# An Antibody Fv Against Dihydroorotase, Mutation by Mutation

The target is a dihydroorotase from Flavobacteriaceae, or possibly one domain of it. Enzymes of this name catalyze a step in pyrimidine synthesis.

Target sequence: MIKYLIIFLFSVSFLNAQTYTSETSVEVRVGDLFEIGKPKAKAYKHIDFPKANFIIKKGGIANYKNTEGELVVVTAIKEKKNGVTQVYIRRNDGGRFFGSHTVVKADVNQALSAGELRVL

The site combines strands and loops. Its strands supply a greasy floor, including Leu33, Leu71, Val73 and Thr75, with charged Glu35 and Arg90 among them. The loops around it bring Asn92, Arg96, Thr102, Arg118, Val119 and Leu120. The surface therefore offers oily patches, exposed backbone and several positive charges.

The binder is an antibody Fv, a heavy and a light variable domain, numbered sequentially along each chain.

Starting design: VH: EVQLVQSGAEVKKPGASVKVSCKASGFTFTDAMFHWVRQRPGQGLEWIGWILAENGNTMFDPKFQGKARITVDASISTAYLELSRLRSDDTAVYYCSRNQGDYWGQGTLVTVSS VL: AVVMTQTPLSLPVTLGQPASISCKSSQSLQTSYGKNLLNWFQQRPGQSPKRLIYLASKRASGVPDRFSGSGSGTDFTLKISRVEAEDLGVYYCWQDIRPPLTFGQGTKLEIK

The two are predicted to dock like this:
């Protein structure tokens, strides 16, 4: 696993002006671990969690807040037609999201930029 | 109840190959990650690699890259370790384990001698 | 690779007395949310390893409460409050934060 690449800049006022720079990227590989973070809005935008009705239909509990801090592992990587890198993630402990769903998708770089996924 | 049952002991000559199986029961096979771990006589545990049962993707310790191959057959809920070009120092017990080591197989002794 | 160093490698004990085993890693095993990806396994003579502790301090199901794990970052400890005969064997720490997923060398717990 790589660390951050932090390309300069900002020595000036740096960090607080860009808590996360668009120049920071993480090369992702199958087997990489991430932690689910906090969404900036009410809901996750870059992790494609199932909607509550599908969770409940599978006997799960739709508590999205409880995913925060969960360790996840990348099981597959797919490039979308628009150039976005999509990952398939599952819980590292072998459990299911919400008790119902084994795998979810995420736009990994967007999720990292938004703090919805975090590097360890 | 979760069980991992491995294939029986093997005796091989240098240069041969061996394929060890790990049959899983008591859980949804494709939900799991499986590890293979080596223990040489009188030695500690060495991680070989893991496999994601969902899609067959693997990762290896560099010292086993090209030596070990890990596969799954979800139709029979079985993970496999194949070792090629065996040498006498490949003599060891080989274990499979699930996820973060919550369950382990009983181990398979592979003896390589001329 | 993350190097895992256990001390001592051999630990003679008297039944009923406490035992303590150290595991140190060459890199932090702590995540940004403060989880420590460190596991402890017990291997009794002639048996497969069994997980005792995960996430540095959580006991696995069915593990007696005389076993406890502690530590963070790079320094971890497994403690047995009162050693019983069934506790004899070899104990391993294992990190699962970065491949290759490395074990410590093992600590052999044996009766004086």
């Amino acid at each position: 696993m790589i660390k951050y690449l932090i390309i300069f800049l900002f020595s000036v006022s740096f960090l607080n002006a860009q808590t996360y720079t668009s120049e920071t990227s993480v090369e992702v590989r199958v087997g990489d671990l991430f932690e689910i973070g906090k969404p900036k809005a009410k809901a996750y935008k870059h992790i494609d969690f199932p909607k509550a009705n599908f969770i409940i239909k599978k006997g799960g509990i739709a508590n999205y807040k409880n995913t925060e801090g969960e360790l996840v592992v990348v099981t597959a990587i797919k490039e979308k037609k628009n150039g976005v890198t999509q990952v398939y993630i599952r819980r590292n402990d072998g459990g299911r999201f919400f008790g119902s769903h084994t795998v979810v998708k995420a736009d990994v770089n967007q999720a990292l930029s938004a703090g919805e996924l975090r590097v360890l | 109840e979760v069980q991992l049952v491995q294939s029986g002991a093997e005796v091989k000559k240098p240069g041969a190959s061996v394929k060890v199986s790990c049959k899983a029961s008591g859980f949804t096979f494709t939900d799991a990650m499986f590890h293979w771990v080596r223990q040489r006589p009188g030695q500690g545990l060495e991680w070989i690699g893991w496999i994601l049962a969902e899609n067959g993707n693997t990762m290896f310790d560099p010292k086993f890259q090209g030596k070990a191959r890990i596969t799954v057959d979800a139709s029979i809920s079985t993970a496999y370790l194949e070792l090629s070009r065996l040498r006498s120092d490949d003599t060891a017990v080989y274990y499979c384990s699930r996820n973060q080591g919550d369950y382990w197989g009983q181990g398979t002794l592979v003896t390589v001698s001329s | 690779a993350v190097v895992m160093t256990q001390t001592p490698l051999s630990l003679p004990v008297t039944l009923g007395q406490p035992a303590s085993i150290s595991c140190k890693s060459s890199q932090s095993l702590q995540t940004s949310y403060g989880k420590n990806l460190l596991n402890w396994f017990q291997q009794r003579p002639g048996q497969s390893p069994k997980r005792l502790i995960y996430l540095a301090s959580k006991r696995a199901s069915g593990v007696p409460d005389r076993f406890s794990g502690s530590g963070s970052g790079t320094d971890f400890t497994l403690k047995i409050s009162r050693v019983e005969a069934e506790d004899l064997g070899v104990y391993y720490c294992w990190q699962d934060i970065r491949p290759p997923l490395t074990f410590g060398q093992g600590t052999k717990l044996e009766i004086k």

In the starting model, the heavy chain covers Val30, Thr75, Arg90 and Asn92, while the light chain covers Glu35, Gly69, Leu71 and the loop from Arg118 to Leu120. Both the structures and the binding outcomes here are computed from predicted interfaces; nothing has been measured. Each candidate is built on the incumbent, the best design so far, and replaces it only if its predicted affinity is higher.

## Light chain: serine in place of Ile97

Q: Ile97 sits in the third light-chain loop. What happens when a small polar serine replaces this greasy side chain?

A: Predicted affinity is lower, and the incumbent stays. Ile97 rests against the target's Leu120, one oily side chain on another. With Ser97 the model gives no binding pose it can trust, so the new contacts can't be read. A likely reason is that serine is too small and polar to replace the greasy contact.

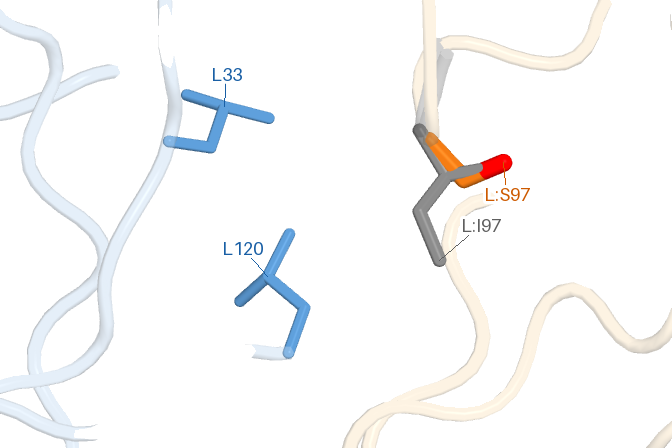
Serine in place of light-chain Ile97, laid onto the earlier design's pose, near target Leu33 and Leu120; old side chain gray, new one orange, target residues blue. Here and below, any dashes link polar atoms that lie close in one sampled model; some don't hold up in repeat predictions, and the text doesn't count them.

## Heavy chain: arginine in place of Gln100

Q: Gln100 lies in the third heavy-chain loop. Can a longer, positively charged arginine do its job?

A: No: this candidate has lower predicted affinity, and the mutation is dropped. Gln100 uses its side chain to hydrogen-bond the backbone of the target's Asn92. For Arg100 the prediction is too uncertain to show what replaces that bond. Arginine's extra size and charge may fit poorly here, though the model can't show how.

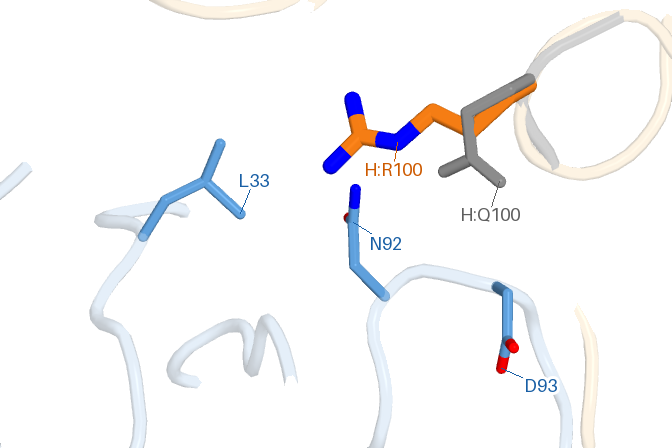
Arginine in place of heavy-chain Gln100, laid onto the earlier design's pose, near target Leu33, Asn92 and Asp93.

## Light chain: asparagine in place of Ser32

Q: Ser32 is in the first light-chain loop. Asparagine is also polar and uncharged, but larger. Does the exchange help?

A: It does. Predicted affinity is higher, and Asn32 joins the incumbent. Ser32 hydrogen-bonds Glu35, Arg118 and the backbone of Val119. Asn32 keeps the bonds to Glu35 and the Val119 backbone, adds one from its own backbone to Glu35, and lies against Arg118. Some contacts elsewhere disappear, including the salt bridge from heavy-chain Asp31 to Arg96. The gain probably reflects the larger polar side chain covering more of this polar corner.

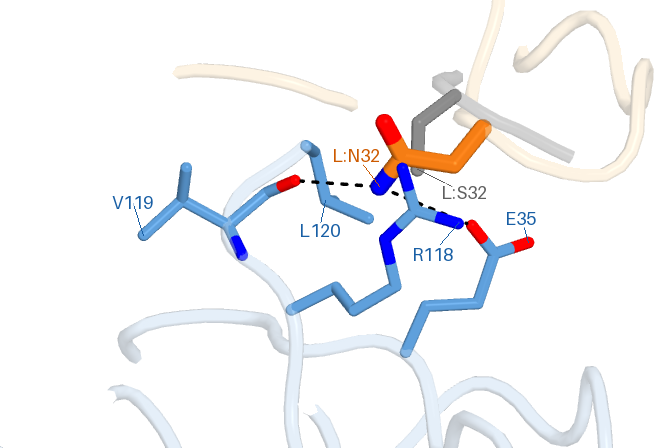
Asparagine in place of light-chain Ser32, with target Glu35, Arg118, Val119 and Leu120.

## Light chain: arginine in place of Asn32

Q: Glu35 is negative, yet Arg118 is positive. How does the same light-chain position take an arginine?

A: Very badly: predicted affinity is far lower, so Asn32 remains. The incumbent's asparagine bonds to Glu35 and the Val119 backbone and rests on Arg118. None of this can be confirmed for Arg32, because the model finds no dependable pose. One plausible cause is the placing of a second positive charge beside Arg118.

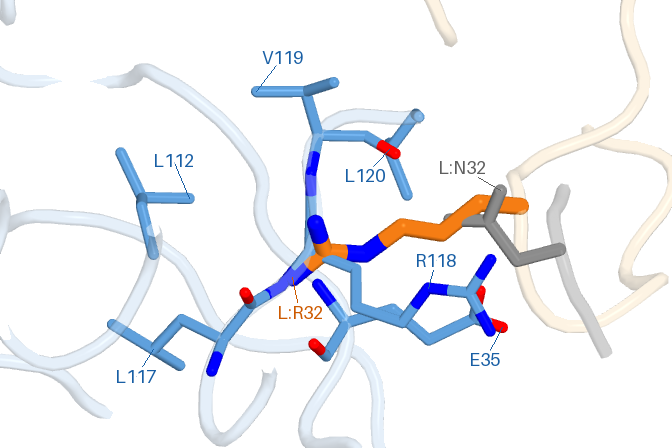
Arginine in place of light-chain Asn32, laid onto the earlier design's pose, near target Glu35, Leu112, Leu117, Arg118, Val119 and Leu120.

## Heavy chain: phenylalanine in place of Leu52

Q: Leu52 belongs to the second heavy-chain loop. Both residues are greasy, but phenylalanine is larger and aromatic. What does the size buy?

A: A large gain. Predicted affinity is far higher, and Phe52 is carried forward. Leu52 reaches only Thr75, whereas Phe52 spreads over Val30, Val73, Thr75 and Arg90. In the same model, heavy-chain Asp31 regains its salt bridge with Arg96 and forms a hydrogen bond with Thr102. The broad aromatic ring probably covers this mostly oily patch better than leucine does.

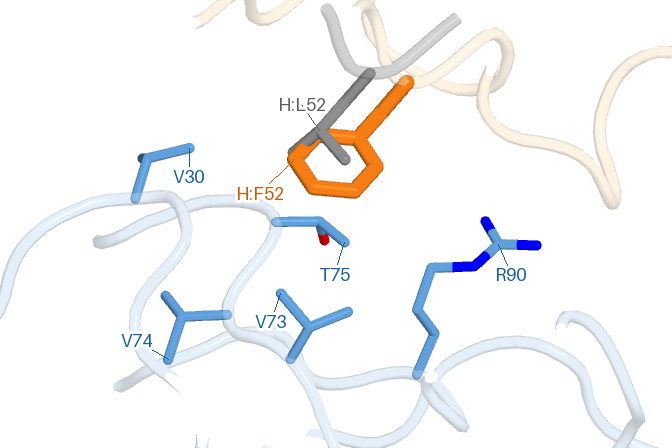
Phenylalanine in place of heavy-chain Leu52, with target Val30, Val73, Val74, Thr75 and Arg90.

## Heavy chain: leucine in place of Phe52; light chain: serine in place of Asn32 and methionine in place of Pro99

Q: Two of these mutations restore starting residues, and the third puts a flexible methionine in the third light-chain loop. How does the trio fare?

A: Predicted affinity is far lower, and the incumbent is kept. Leu52 shrinks back to touching Thr75 alone. Ser32 again bonds to Glu35, Arg118 and the Val119 backbone, but without asparagine's added reach. Met99 makes only a faint contact with Gly31, where Pro99 has no steady contact. The two reversals undo exchanges that each help when made alone, which fits the drop; the effect of Met99 isn't isolated.

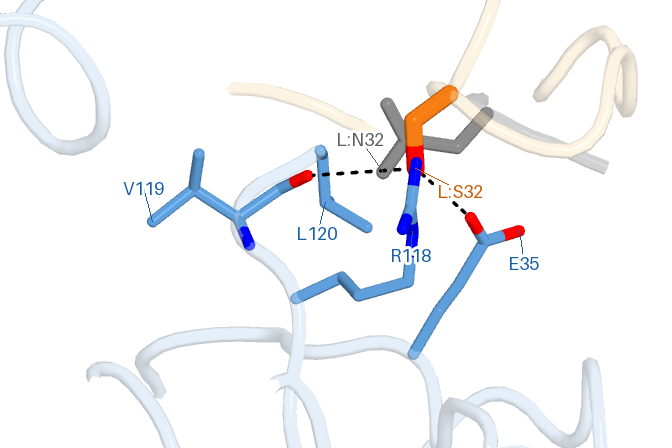
Serine in place of light-chain Asn32, with target Glu35, Arg118, Val119 and Leu120.

## Heavy chain: arginine in place of Trp50, phenylalanine in place of Asn55 and arginine in place of Asn57

Q: All three positions lie in the second heavy-chain loop. Would two positive charges and another aromatic ring strengthen it?

A: Together they leave predicted affinity lower, and none is kept. Trp50 lies against Gly31; Arg50 instead hydrogen-bonds that residue's backbone. Asn55 and Asn57 both hydrogen-bond the Thr75 backbone, but Phe55 rests on Thr75, Ala76 and Tyr88, and Arg57 on Val30. The loss of two polar side chains that bond Thr75 is a reasonable explanation, though the mutations can't be judged separately.

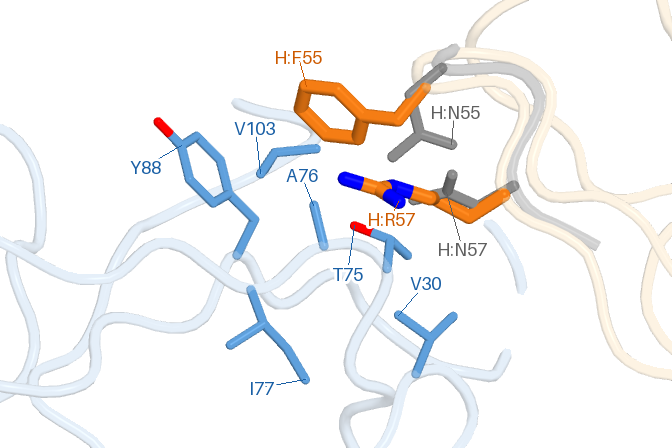
Arginine in place of heavy-chain Asn57 and phenylalanine in place of Asn55, with target Val30, Thr75, Ala76, Ile77, Tyr88 and Val103.

## Heavy chain: asparagine in place of Asp31

Q: Asp31, in the first heavy-chain loop, becomes a similarly sized residue without the negative charge. Does the charge matter?

A: It appears to, since predicted affinity is lower and Asp31 stays. Asp31 forms a salt bridge with Arg96, a hydrogen bond with Thr102 and a backbone hydrogen bond to Arg90. Asn31 keeps only the last. Heavy-chain Glu54 gains a salt bridge with Arg90, but this doesn't rescue the candidate. Neutral asparagine can't form a salt bridge with Arg96, which is the likeliest cost.

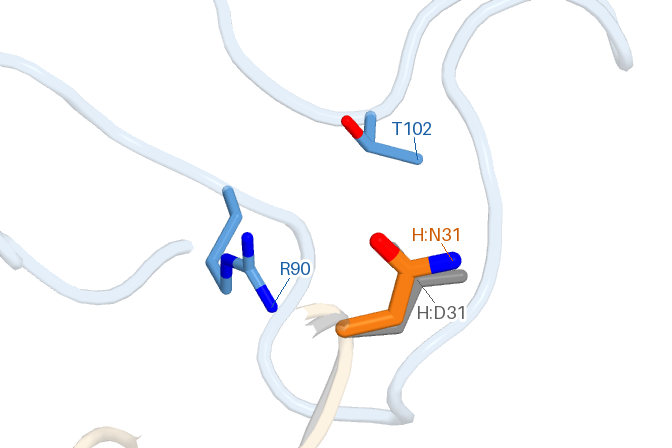
Asparagine in place of heavy-chain Asp31, with the old binder laid onto the new pose, near target Arg90 and Thr102.

## Light chain: asparagine in place of Asp96

Q: The same loss of charge is now made at Asp96, in the third light-chain loop. Is the result similar?

A: Here predicted affinity is essentially unchanged, so the incumbent stands. Asp96 only grazes Leu33 and Asn92, and Asn96 only grazes Leu33. With so little contact on either side, the charge probably has little to act on.

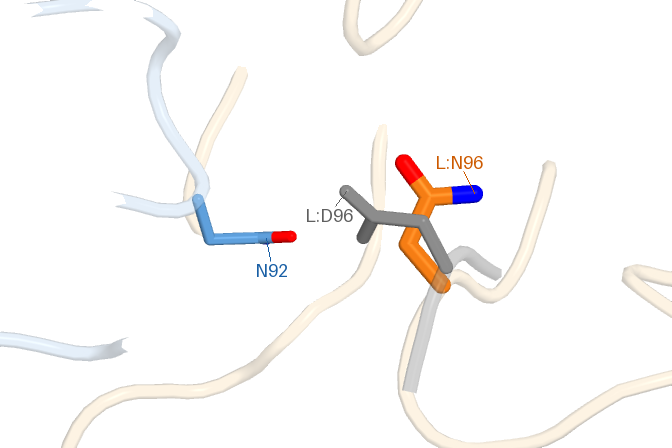
Asparagine in place of light-chain Asp96, with target Asn92.

## Light chain: lysine in place of Asn32

Q: Arginine does poorly at light-chain position 32. Is lysine, also positive but with a different shape, any better suited?

A: Not enough to help: predicted affinity is lower, and Asn32 stays. Lys32 lies along Val119 and Leu120 but gives up asparagine's backbone bond to Glu35, its contact with Arg118 and its bond to the Val119 backbone. As with arginine, a positive charge near Arg118 is a likely problem.

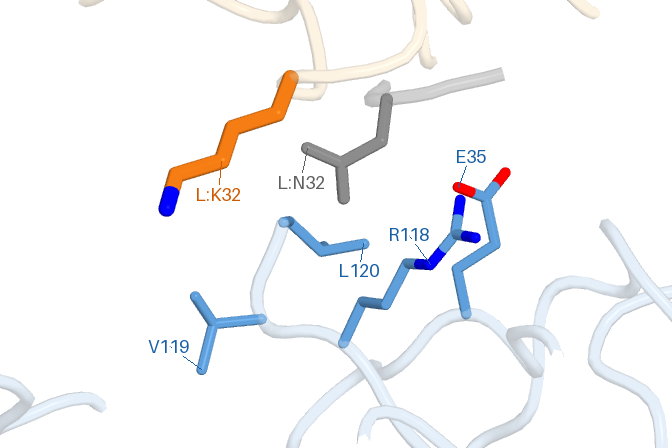
Lysine in place of light-chain Asn32, with target Glu35, Arg118, Val119 and Leu120.

## Heavy chain: glutamate in place of Thr28

Q: Thr28 is in the first heavy-chain loop, near the target's positive Arg96. Does a negative glutamate exploit that?

A: There is no clear change in predicted affinity, and Thr28 is retained. Both residues have only a marginal contact with Arg96, and the model shows no salt bridge for Glu28. Opposite charges nearby don't guarantee a useful contact.

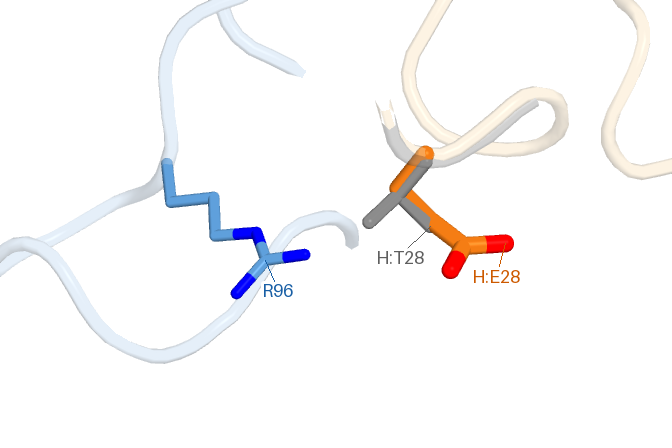
Glutamate in place of heavy-chain Thr28, with target Arg96.

## Heavy chain: tyrosine in place of Thr28 and valine in place of Met59; light chain: methionine in place of Tyr33

Q: One mutation adds an aromatic ring, one shortens a greasy side chain, and one removes a ring from the first light-chain loop. What is the combined effect?

A: Predicted affinity is higher, and all three are carried forward. Tyr28 lies against Arg96, which Thr28 hardly meets, and Val59 gains firmer contact with Val30 than Met59 has. Met33 loses Tyr33's hydrogen bond to Glu68, but keeps the backbone bond to Glu35 and the contact with Gly69, and gains one with Arg118. Phe52 also reaches Val74. The added contacts may explain the gain, but the credit can't be divided among the mutations.

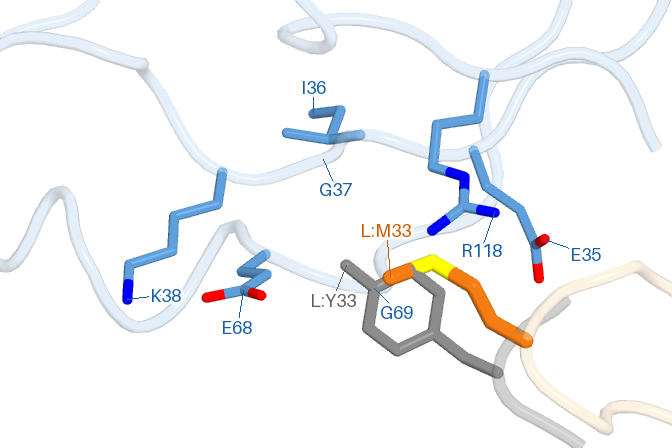
Methionine in place of light-chain Tyr33, with target Glu35, Ile36, Gly37, Lys38, Glu68, Gly69 and Arg118.

## Light chain: asparagine in place of Asp96, on the new incumbent

Q: The surroundings have changed. Does light-chain position 96 now respond to losing its charge?

A: Once more, predicted affinity holds steady, and Asp96 stays. Both residues make only light contact with Leu33 and Asn92. Small contacts gained by heavy-chain Asp31 and Glu54 bring no clear benefit. The position still seems too peripheral for its charge to matter.

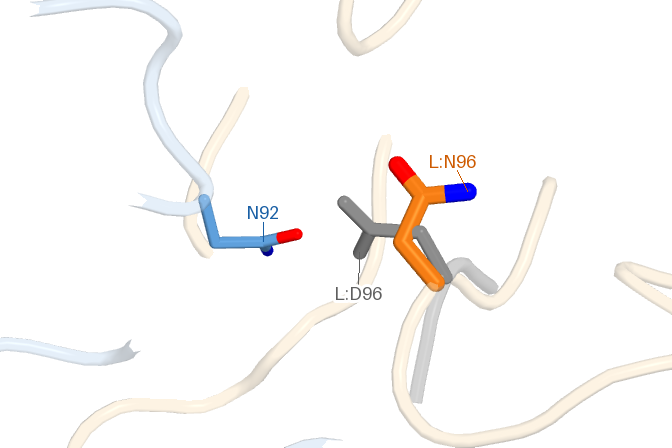
Asparagine in place of light-chain Asp96 on the new incumbent, with target Asn92.

## Heavy chain: asparagine in place of Tyr28; light chain: arginine in place of Lys35 and isoleucine in place of Leu37

Q: The light-chain exchanges keep charge and greasiness, while the heavy-chain one removes an aromatic ring. Does the trio shift the balance?

A: Overall, predicted affinity is about the same, and the incumbent stays. Asn28 loses most of Tyr28's contact with Arg96. Arg35 keeps the hydrogen bond to the Gly69 backbone but not Lys35's salt bridge with Glu35. Ile37 still rests on Leu71, as Leu37 does. The contacts don't explain why these losses cost so little, and effects within the trio could offset one another.

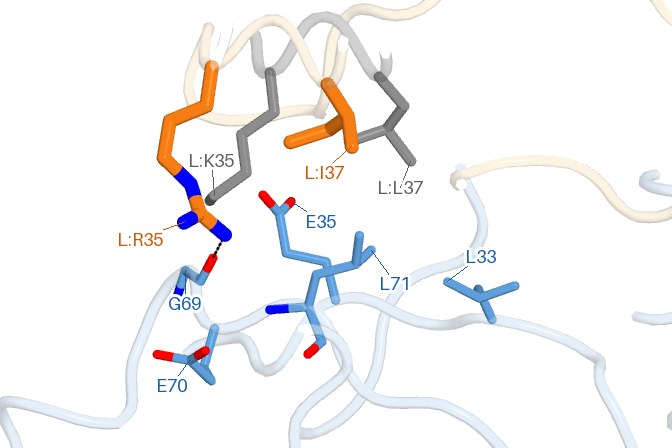
Arginine in place of light-chain Lys35 and isoleucine in place of Leu37, with target Leu33, Glu35, Gly69, Glu70 and Leu71.

## Heavy chain: proline in place of Ala32

Q: Proline is rigid, and position 32 is next to Asp31 in the first heavy-chain loop. Is the loop disturbed?

A: Predicted affinity barely moves, so Ala32 stays. Alanine and proline alike have only slight contact with Arg90. Asp31 loses its hydrogen bond to Thr102 but keeps its salt bridge with Arg96, which may be why the change is tolerated.

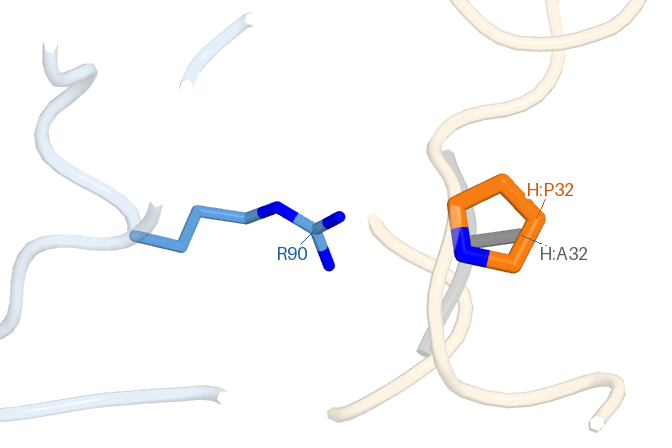
Proline in place of heavy-chain Ala32, with target Arg90.

## Heavy chain: glutamine in place of Asp31; light chain: asparagine in place of Thr31 and lysine in place of Asn32

Q: This candidate removes a negative charge, adds a positive one and enlarges a polar side chain. Can the interface absorb all three?

A: It can't, by this prediction: affinity is far lower, and the incumbent remains. Asp31 holds Arg96, Thr102 and Arg90; light-chain Thr31 hydrogen-bonds Glu35 and touches Leu120, which Asn32 now also touches. The model offers no reliable pose for the replacements. Losing Asp31's charge and adding Lys32 both fit earlier declines, but the part played by Asn31 is unknown.

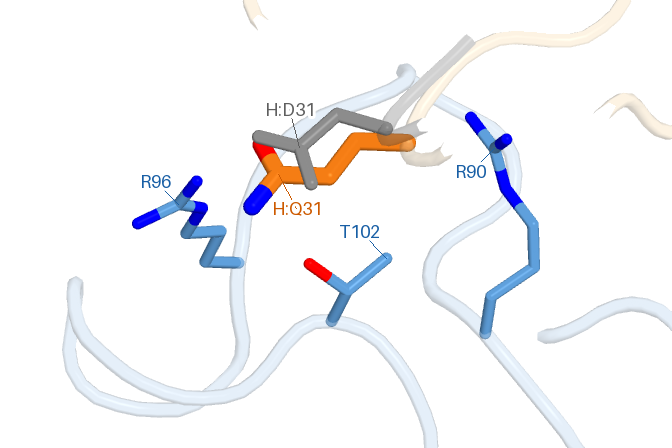
Glutamine in place of heavy-chain Asp31, laid onto the earlier design's pose, near target Arg90, Arg96 and Thr102.

## The design that stands

The overall best is the incumbent carrying Tyr28, Phe52 and Val59 in the heavy chain and Asn32 and Met33 in the light chain. Its predicted affinity is far higher than the starting design's, and its modelled interface is confident.

Final design: VH: EVQLVQSGAEVKKPGASVKVSCKASGFYFTDAMFHWVRQRPGQGLEWIGWIFAENGNTVFDPKFQGKARITVDASISTAYLELSRLRSDDTAVYYCSRNQGDYWGQGTLVTVSS VL: AVVMTQTPLSLPVTLGQPASISCKSSQSLQTNMGKNLLNWFQQRPGQSPKRLIYLASKRASGVPDRFSGSGSGTDFTLKISRVEAEDLGVYYCWQDIRPPLTFGQGTKLEIK

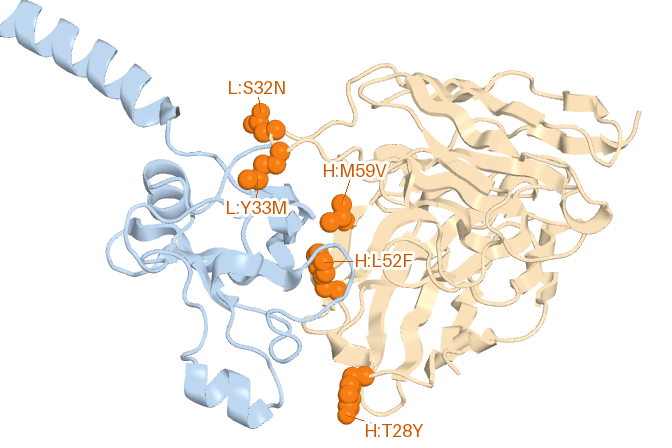
The whole final complex, target pale blue and binder pale orange, with side chains that differ from the start shown as orange spheres.

## What this target wants from a binder

The predictions favor a broad aromatic side chain at heavy-chain position 52, over the patch formed by Val30, Val73, Val74, Thr75 and Arg90. Phenylalanine there brings the largest gain from a single mutation. Heavy-chain position 31 calls for a negative residue facing Arg96: neutral asparagine lowers predicted affinity, and glutamine appears in a candidate that falls much further.

Light-chain position 32 favors a mid-sized, uncharged polar residue. Asparagine is predicted to beat serine, while arginine and lysine do worse, so positive charge near Arg118 is best avoided. Light-chain position 97 should stay greasy against Leu120, and heavy-chain Gln100 is worth keeping for its bond to Asn92.

Other lessons are less certain. Trp50, Asn55 and Asn57 in the heavy chain look worth keeping, but they are tested only together. Tyr28, Val59 and Met33 arrive as a group, and a later trio without Tyr28 does about as well, so its own value is unclear. Light-chain position 96 and heavy-chain position 32 tolerate the mutations tried, which makes them unpromising places to seek affinity but possible places to adjust other properties.